# An antibody Fv against a HalOD1 output domain

The binder covers a surface of a HalOD1 output domain-containing protein from Haloarcula. This surface consists mostly of loops, flanked by helices and by strands bearing charged side chains.

Target sequence: MTTSSGGSEGFRVGAGESPGDAVLRCVAAEKGCEVLDLAPLQDTIDVHALDQLFEAPGVEALEFSYEGFDVSVEPDRIYLTEQQ

Starting heavy and light variable domains: VH: EVKLHQSGAELVNPGASVKISCKAPGYPDNIKWIEWVKQRPGHGLEWIGEINLYKGETNYNEKFKDKATFTADTSSNTAYMQLSSLTSDDSAVYYCAKSNMVYWGQGTTVTVSS VL: DIELTQSPSSMYASLGERVTITCKASQDIFNPINWFQQKPGKSPKTLIYHTDNLEDGVPSRFSGSGSGQDYSLIISSLEFEDMGIYYCLQGSYYPPTFGGGTKLELK

Structures and binding effects alike come from computation, not measurement. Numbering is sequential along each chain. Residues marked heavy or light belong to the binder, and all others to the target. Each step is compared with the parent sequence, the best design up to that point.

Initially, heavy Glu35 and Glu50 form salt bridges with target Arg12, while heavy Asn100 lies along the target loop from Arg12 to Ala15.

## Heavy-chain loops and neighboring light-chain positions

In step 1, changing heavy Ile31 to Tyr does not appreciably alter predicted affinity. The isoleucine rests against target Asp76, whereas the tyrosine only grazes it and Gly14 to Gly16. A new backbone hydrogen bond from heavy Lys32 to Asp76 may offset the looser fit. The parent sequence stays.

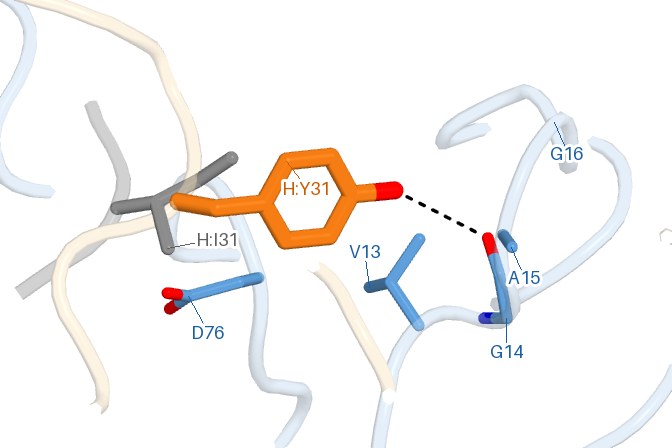
Heavy Ile31 to Tyr, with the old side chain in gray, the new one in orange, and target Val13 to Gly16 and Asp76 in blue. These views use one predicted model apiece and draw its polar contacts as dashes; the description keeps to bonds found in a majority of the models.

Step 2 combines heavy Pro28 to Ser, heavy Asn100 to Phe and light Asn34 to Lys, which sharply reduces predicted binding. The variant cannot be placed reliably on the target and is dropped. Phenylalanine cannot reproduce the side-chain hydrogen bonding of heavy Asn100, which engages target Arg12 and the Val13 backbone, although the other changes may also contribute.

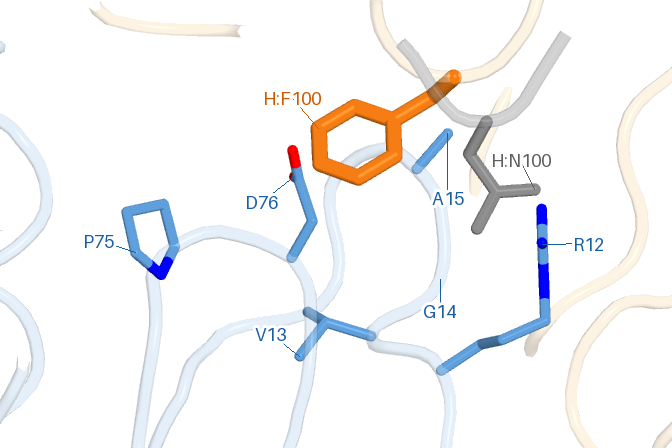
Heavy Asn100 to Phe, overlaid on the earlier pose, with target Arg12 to Ala15, Pro75 and Asp76.

When heavy Thr58 to Pro, heavy Ser99 to Tyr and light Tyr93 to Gly are applied in step 3, binding is expected to weaken. Heavy Tyr99 gains contact with target Ala15 and hydrogen-bonds to the Gly16 backbone, but light Gly93 has no ring to lay against Arg25. The binder shifts, and heavy Asn100 loses its packing against Gly14 and Ala15. None of the changes is kept.

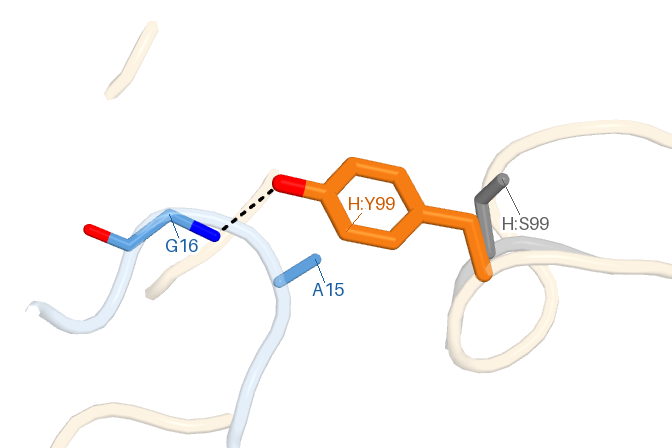
Heavy Ser99 to Tyr beside target Ala15 and Gly16.

In step 4, the combination of heavy Ser99 to Gly, heavy Asn100 to Val and light Pro32 to Met is detrimental to modelled binding and is discarded. Heavy Gly99 gains a backbone hydrogen bond to target Ala15, and light Met32 reaches Arg25. However, the pose moves, and the hydrogen bonds from heavy Asn100 and from light Gly91 to Arg12 disappear, plausibly outweighing the gains.

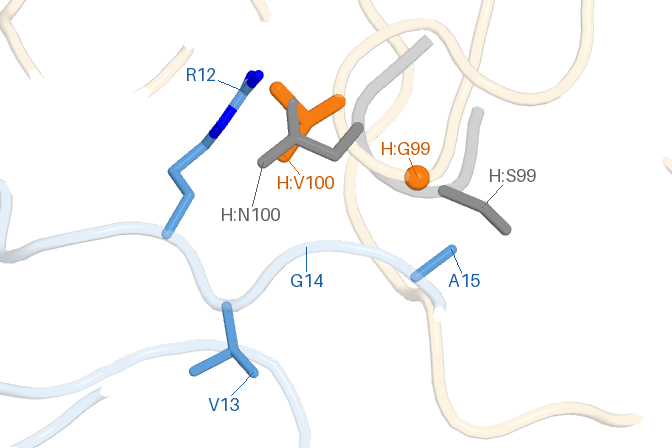
Heavy Asn100 to Val and Ser99 to Gly with target Arg12 to Ala15, the old binder overlaid on the new pose.

Step 5, heavy Asn59 to Ser with heavy Ser99 to Tyr, has an essentially neutral influence on predicted binding, so the parent sequence stands. Heavy Ser59 only brushes target Thr3, and heavy Tyr99 repeats its contacts with Ala15 and Gly16. The tyrosine thus seems tolerated, suggesting that the loss in step 3 involves heavy Pro58 or light Gly93.

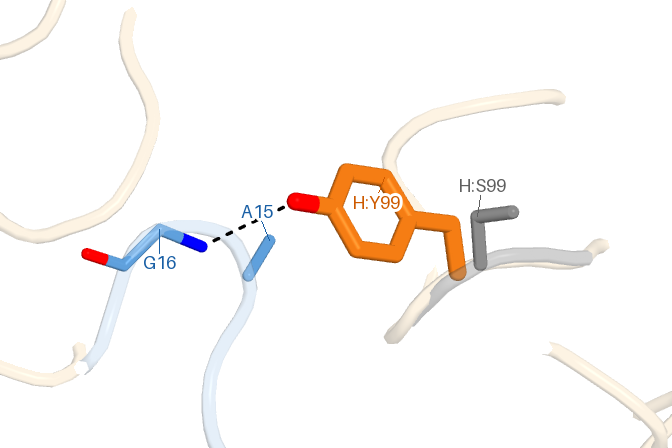
Heavy Ser99 to Tyr with target Ala15 and Gly16.

## Around target Arg12

In step 6, heavy Asn59 to Ser together with light Pro96 to Trp greatly decreases predicted affinity, leaving no dependable pose. Because the serine is tolerated in step 5, the tryptophan is the likelier cause. Light Pro96 sits against target Arg12, where a bulky indole probably lacks room. The pair is rejected.

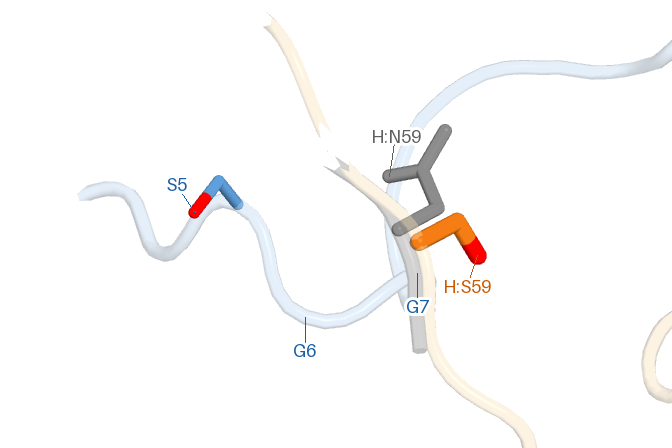
Heavy Asn59 to Ser, overlaid on the earlier pose, near target Ser5 to Gly7.

Step 7 makes three changes, heavy Glu35 to Tyr, heavy Asn100 to Met and light Tyr94 to Gln, and computed binding falls steeply. No reliable complex emerges, and the set is dropped. All three original residues engage target Arg12, through a salt bridge, a hydrogen bond and ring packing, respectively. Dismantling this environment probably explains the loss, though their shares cannot be separated.

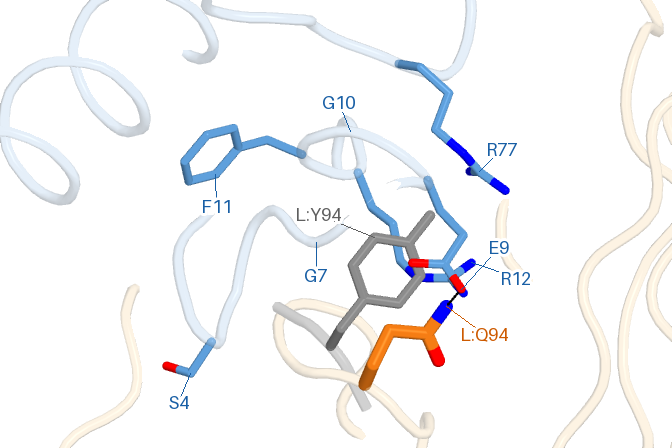
Light Tyr94 to Gln with target Ser4, Gly7, Glu9 to Arg12 and Arg77.

## Heavy-chain positions at and beside the interface

With heavy Pro28 changed to Tyr in step 8, binding should remain about the same. Neither side chain makes lasting contact with the target, consistent with a position outside the interface. The proline stays.

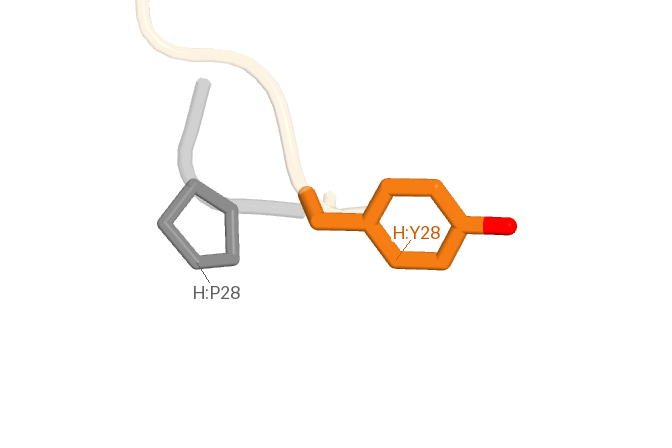
Heavy Pro28 to Tyr, with no target residue close enough to be drawn.

In step 9, heavy Met101 to Phe is beneficial for predicted binding and enters the parent sequence. Both side chains only skim target Arg12, so direct contact does not explain the gain. Heavy Glu35, however, adds a salt bridge to Arg77. The rigid ring may help organize the neighboring side chains.

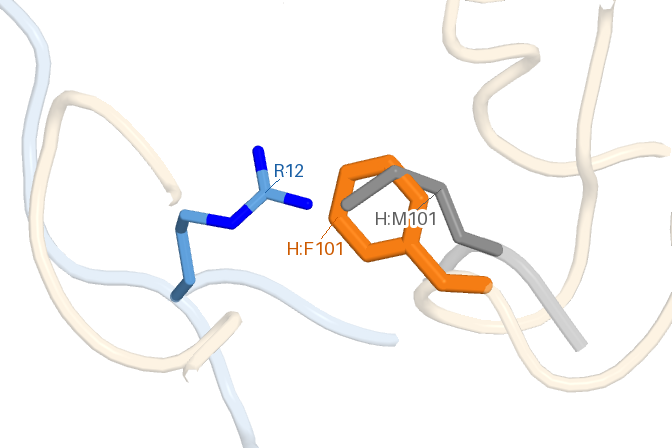
Heavy Met101 to Phe beside target Arg12.

In step 10, heavy Tyr54 to Gln, heavy Asn100 to His and light His50 to Leu together disfavor binding in the model and are not retained. Heavy position 54 remains out of contact, and light Leu50 still meets target Gly16 and Glu17. Heavy His100 keeps the hydrogen bond to the Val13 backbone but trades the one to Arg12 for one to Asp76, possibly a poor exchange.

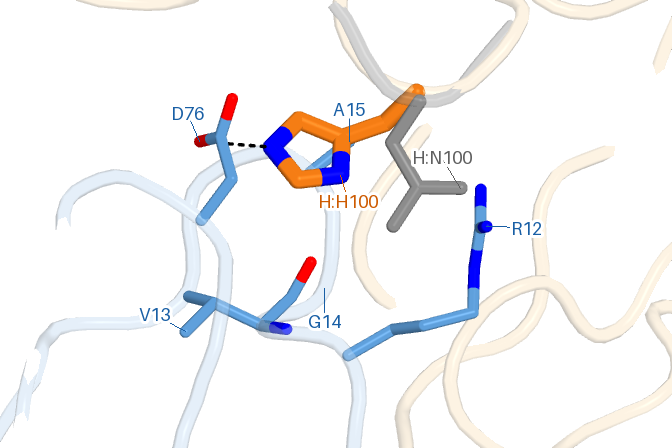
Heavy Asn100 to His with target Arg12 to Ala15 and Asp76.

## Light-chain loops and heavy-chain partners

In step 11, light Tyr93 to Arg with light Pro95 to Leu markedly decreases predicted affinity, and both are discarded. Light Arg93 abandons the tyrosine's contact with target Arg25 for Phe11 and a salt bridge with Glu30. The binder shifts, pulling heavy Asn100 off Val13 to Ala15. Light position 95 makes no steady contact, but its proline may maintain the loop's shape.

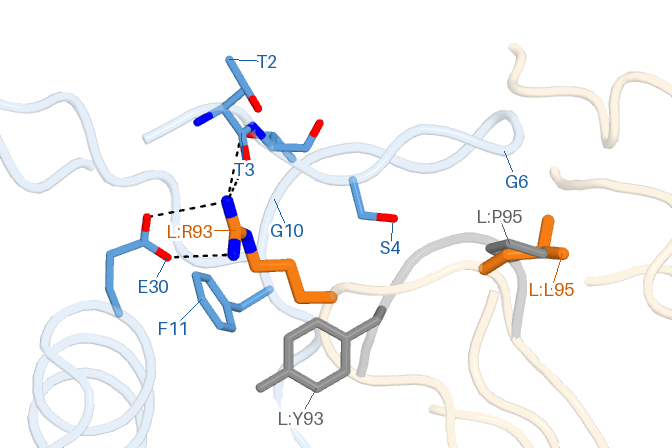
Light Tyr93 to Arg and Pro95 to Leu near target Gly10, Phe11 and Glu30, the old binder overlaid on the new pose.

Step 12 pairs heavy Tyr54 to Arg with light Ser92 to Met, which boosts computed binding. Heavy Arg54 forms a salt bridge with target Glu60, where the tyrosine had no steady partner. Light Met92 fits against Gly14, Glu17 and Arg25, filling space that the short serine scarcely reaches. Light His50 also gains a hydrogen bond to the Ala15 backbone. Either change could drive the gain, and both are carried forward.

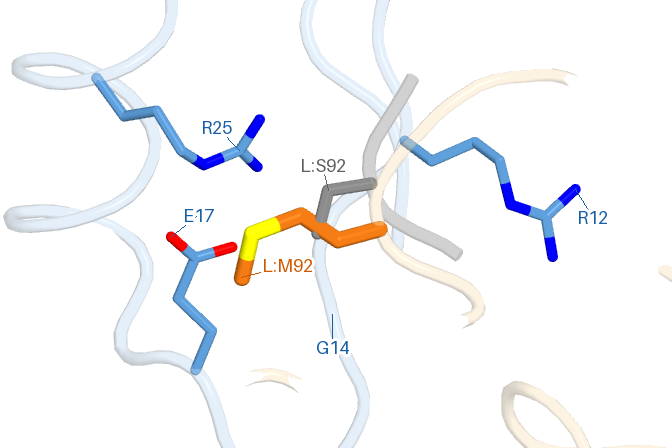
Light Ser92 to Met with target Arg12, Gly14, Glu17 and Arg25.

When step 13 introduces heavy Glu57 to Asn and light Gly91 to Arg, binding is expected to weaken severely. No credible pose is found, and neither change is kept. Heavy Glu57 only grazes target Tyr79, whereas the backbone of light Gly91 hydrogen-bonds to Arg12. An arginine there would plausibly crowd and repel Arg12.

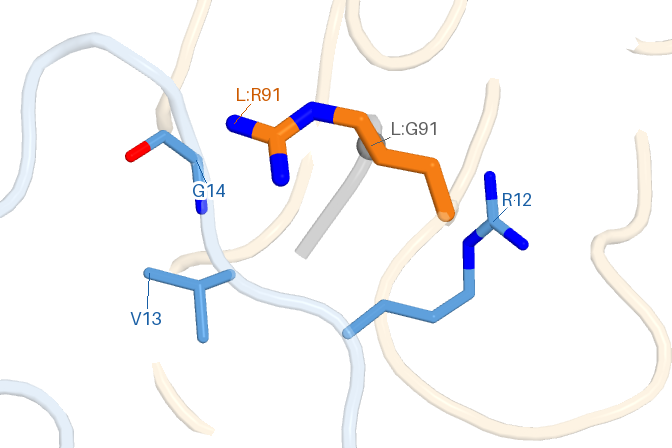
Light Gly91 to Arg beside target Arg12 to Gly14.

In step 14, the set of heavy Arg54 to Tyr, heavy Phe101 to Trp and light Pro96 to Arg is highly detrimental to predicted binding. The complex cannot be modelled reliably, and the parent sequence stays. The changes remove the partner of target Glu60 and add bulk and positive charge beside Arg12. As in step 6, crowding at light position 96 is a plausible but unisolated cause.

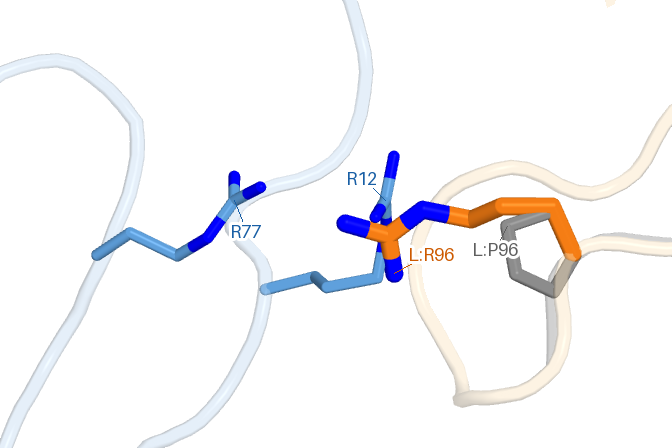
Light Pro96 to Arg, overlaid on the earlier pose, with target Arg12 and Arg77.

In step 15, heavy Ile31 to Arg, light Phe30 to Arg and light Pro32 to Leu jointly favor predicted binding and are adopted. Heavy Arg31 lies against target Asp76 and hydrogen-bonds to the Val13 and Gly14 backbone, which isoleucine's side chain cannot do. Light Arg30 preserves contact with Arg25 and extends to Ala28, Ala29 and the Cys33 backbone. Light Leu32 newly leans on Arg12. The pose shifts, and heavy Lys32 and Trp33 gain backbone hydrogen bonds to Asp76. Together these gains apparently outweigh the contacts lost by heavy Asn30 and Asn100.

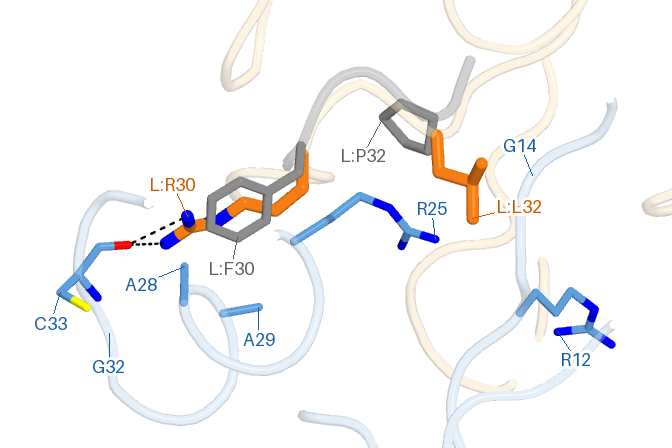
Light Phe30 to Arg and Pro32 to Leu with target Arg12, Gly14, Arg25, Ala28, Ala29, Gly32 and Cys33, the old binder overlaid on the new pose.

## The complete interface

The best design carries heavy Arg31, Arg54 and Phe101 with light Arg30, Leu32 and Met92. It is predicted to bind far better than the starting design, with a confidently modelled interface.

Final sequence: VH: EVKLHQSGAELVNPGASVKISCKAPGYPDNRKWIEWVKQRPGHGLEWIGEINLRKGETNYNEKFKDKATFTADTSSNTAYMQLSSLTSDDSAVYYCAKSNFVYWGQGTTVTVSS VL: DIELTQSPSSMYASLGERVTITCKASQDIRNLINWFQQKPGKSPKTLIYHTDNLEDGVPSRFSGSGSGQDYSLIISSLEFEDMGIYYCLQGMYYPPTFGGGTKLELK

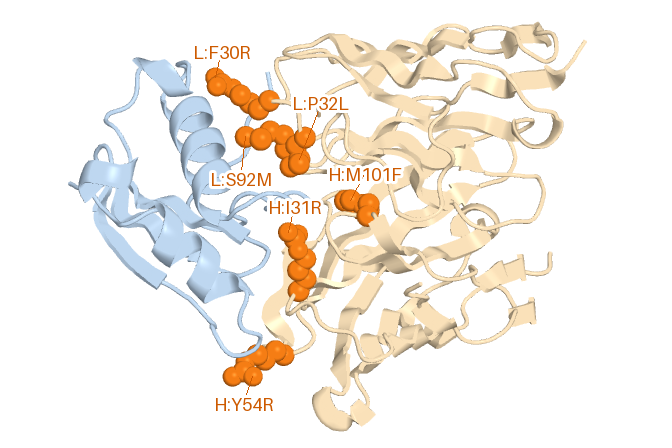
The final complex, with the target in pale blue, the binder in pale orange and side chains that differ from the start as orange spheres.

The predictions favor a binder built around target Arg12 and Arg77. Acidic side chains at heavy positions 35 and 50 pair with both arginines. Light Tyr94 engages both as well, heavy Trp33 covers Arg77, and light Leu32 and Pro96 supply nonpolar contact with Arg12.

Farther out, the models favor long side chains: arginines at heavy 31 and light 30 to reach exposed target backbone, methionine at light 92 against Phe11 and Arg25, and heavy Lys55 opposite Glu74. Phenylalanine at heavy 101 seems to help indirectly. The value of heavy Arg54 is uncertain, since its salt bridge does not persist in the final model.

The predictions argue against large or positively charged side chains at light 91 and 96, and against removing the ring at light 93. Every variant replacing heavy Asn100 also fares worse, although its contacts fade in the final pose. These cautions remain inferences, because each such change is accompanied by others.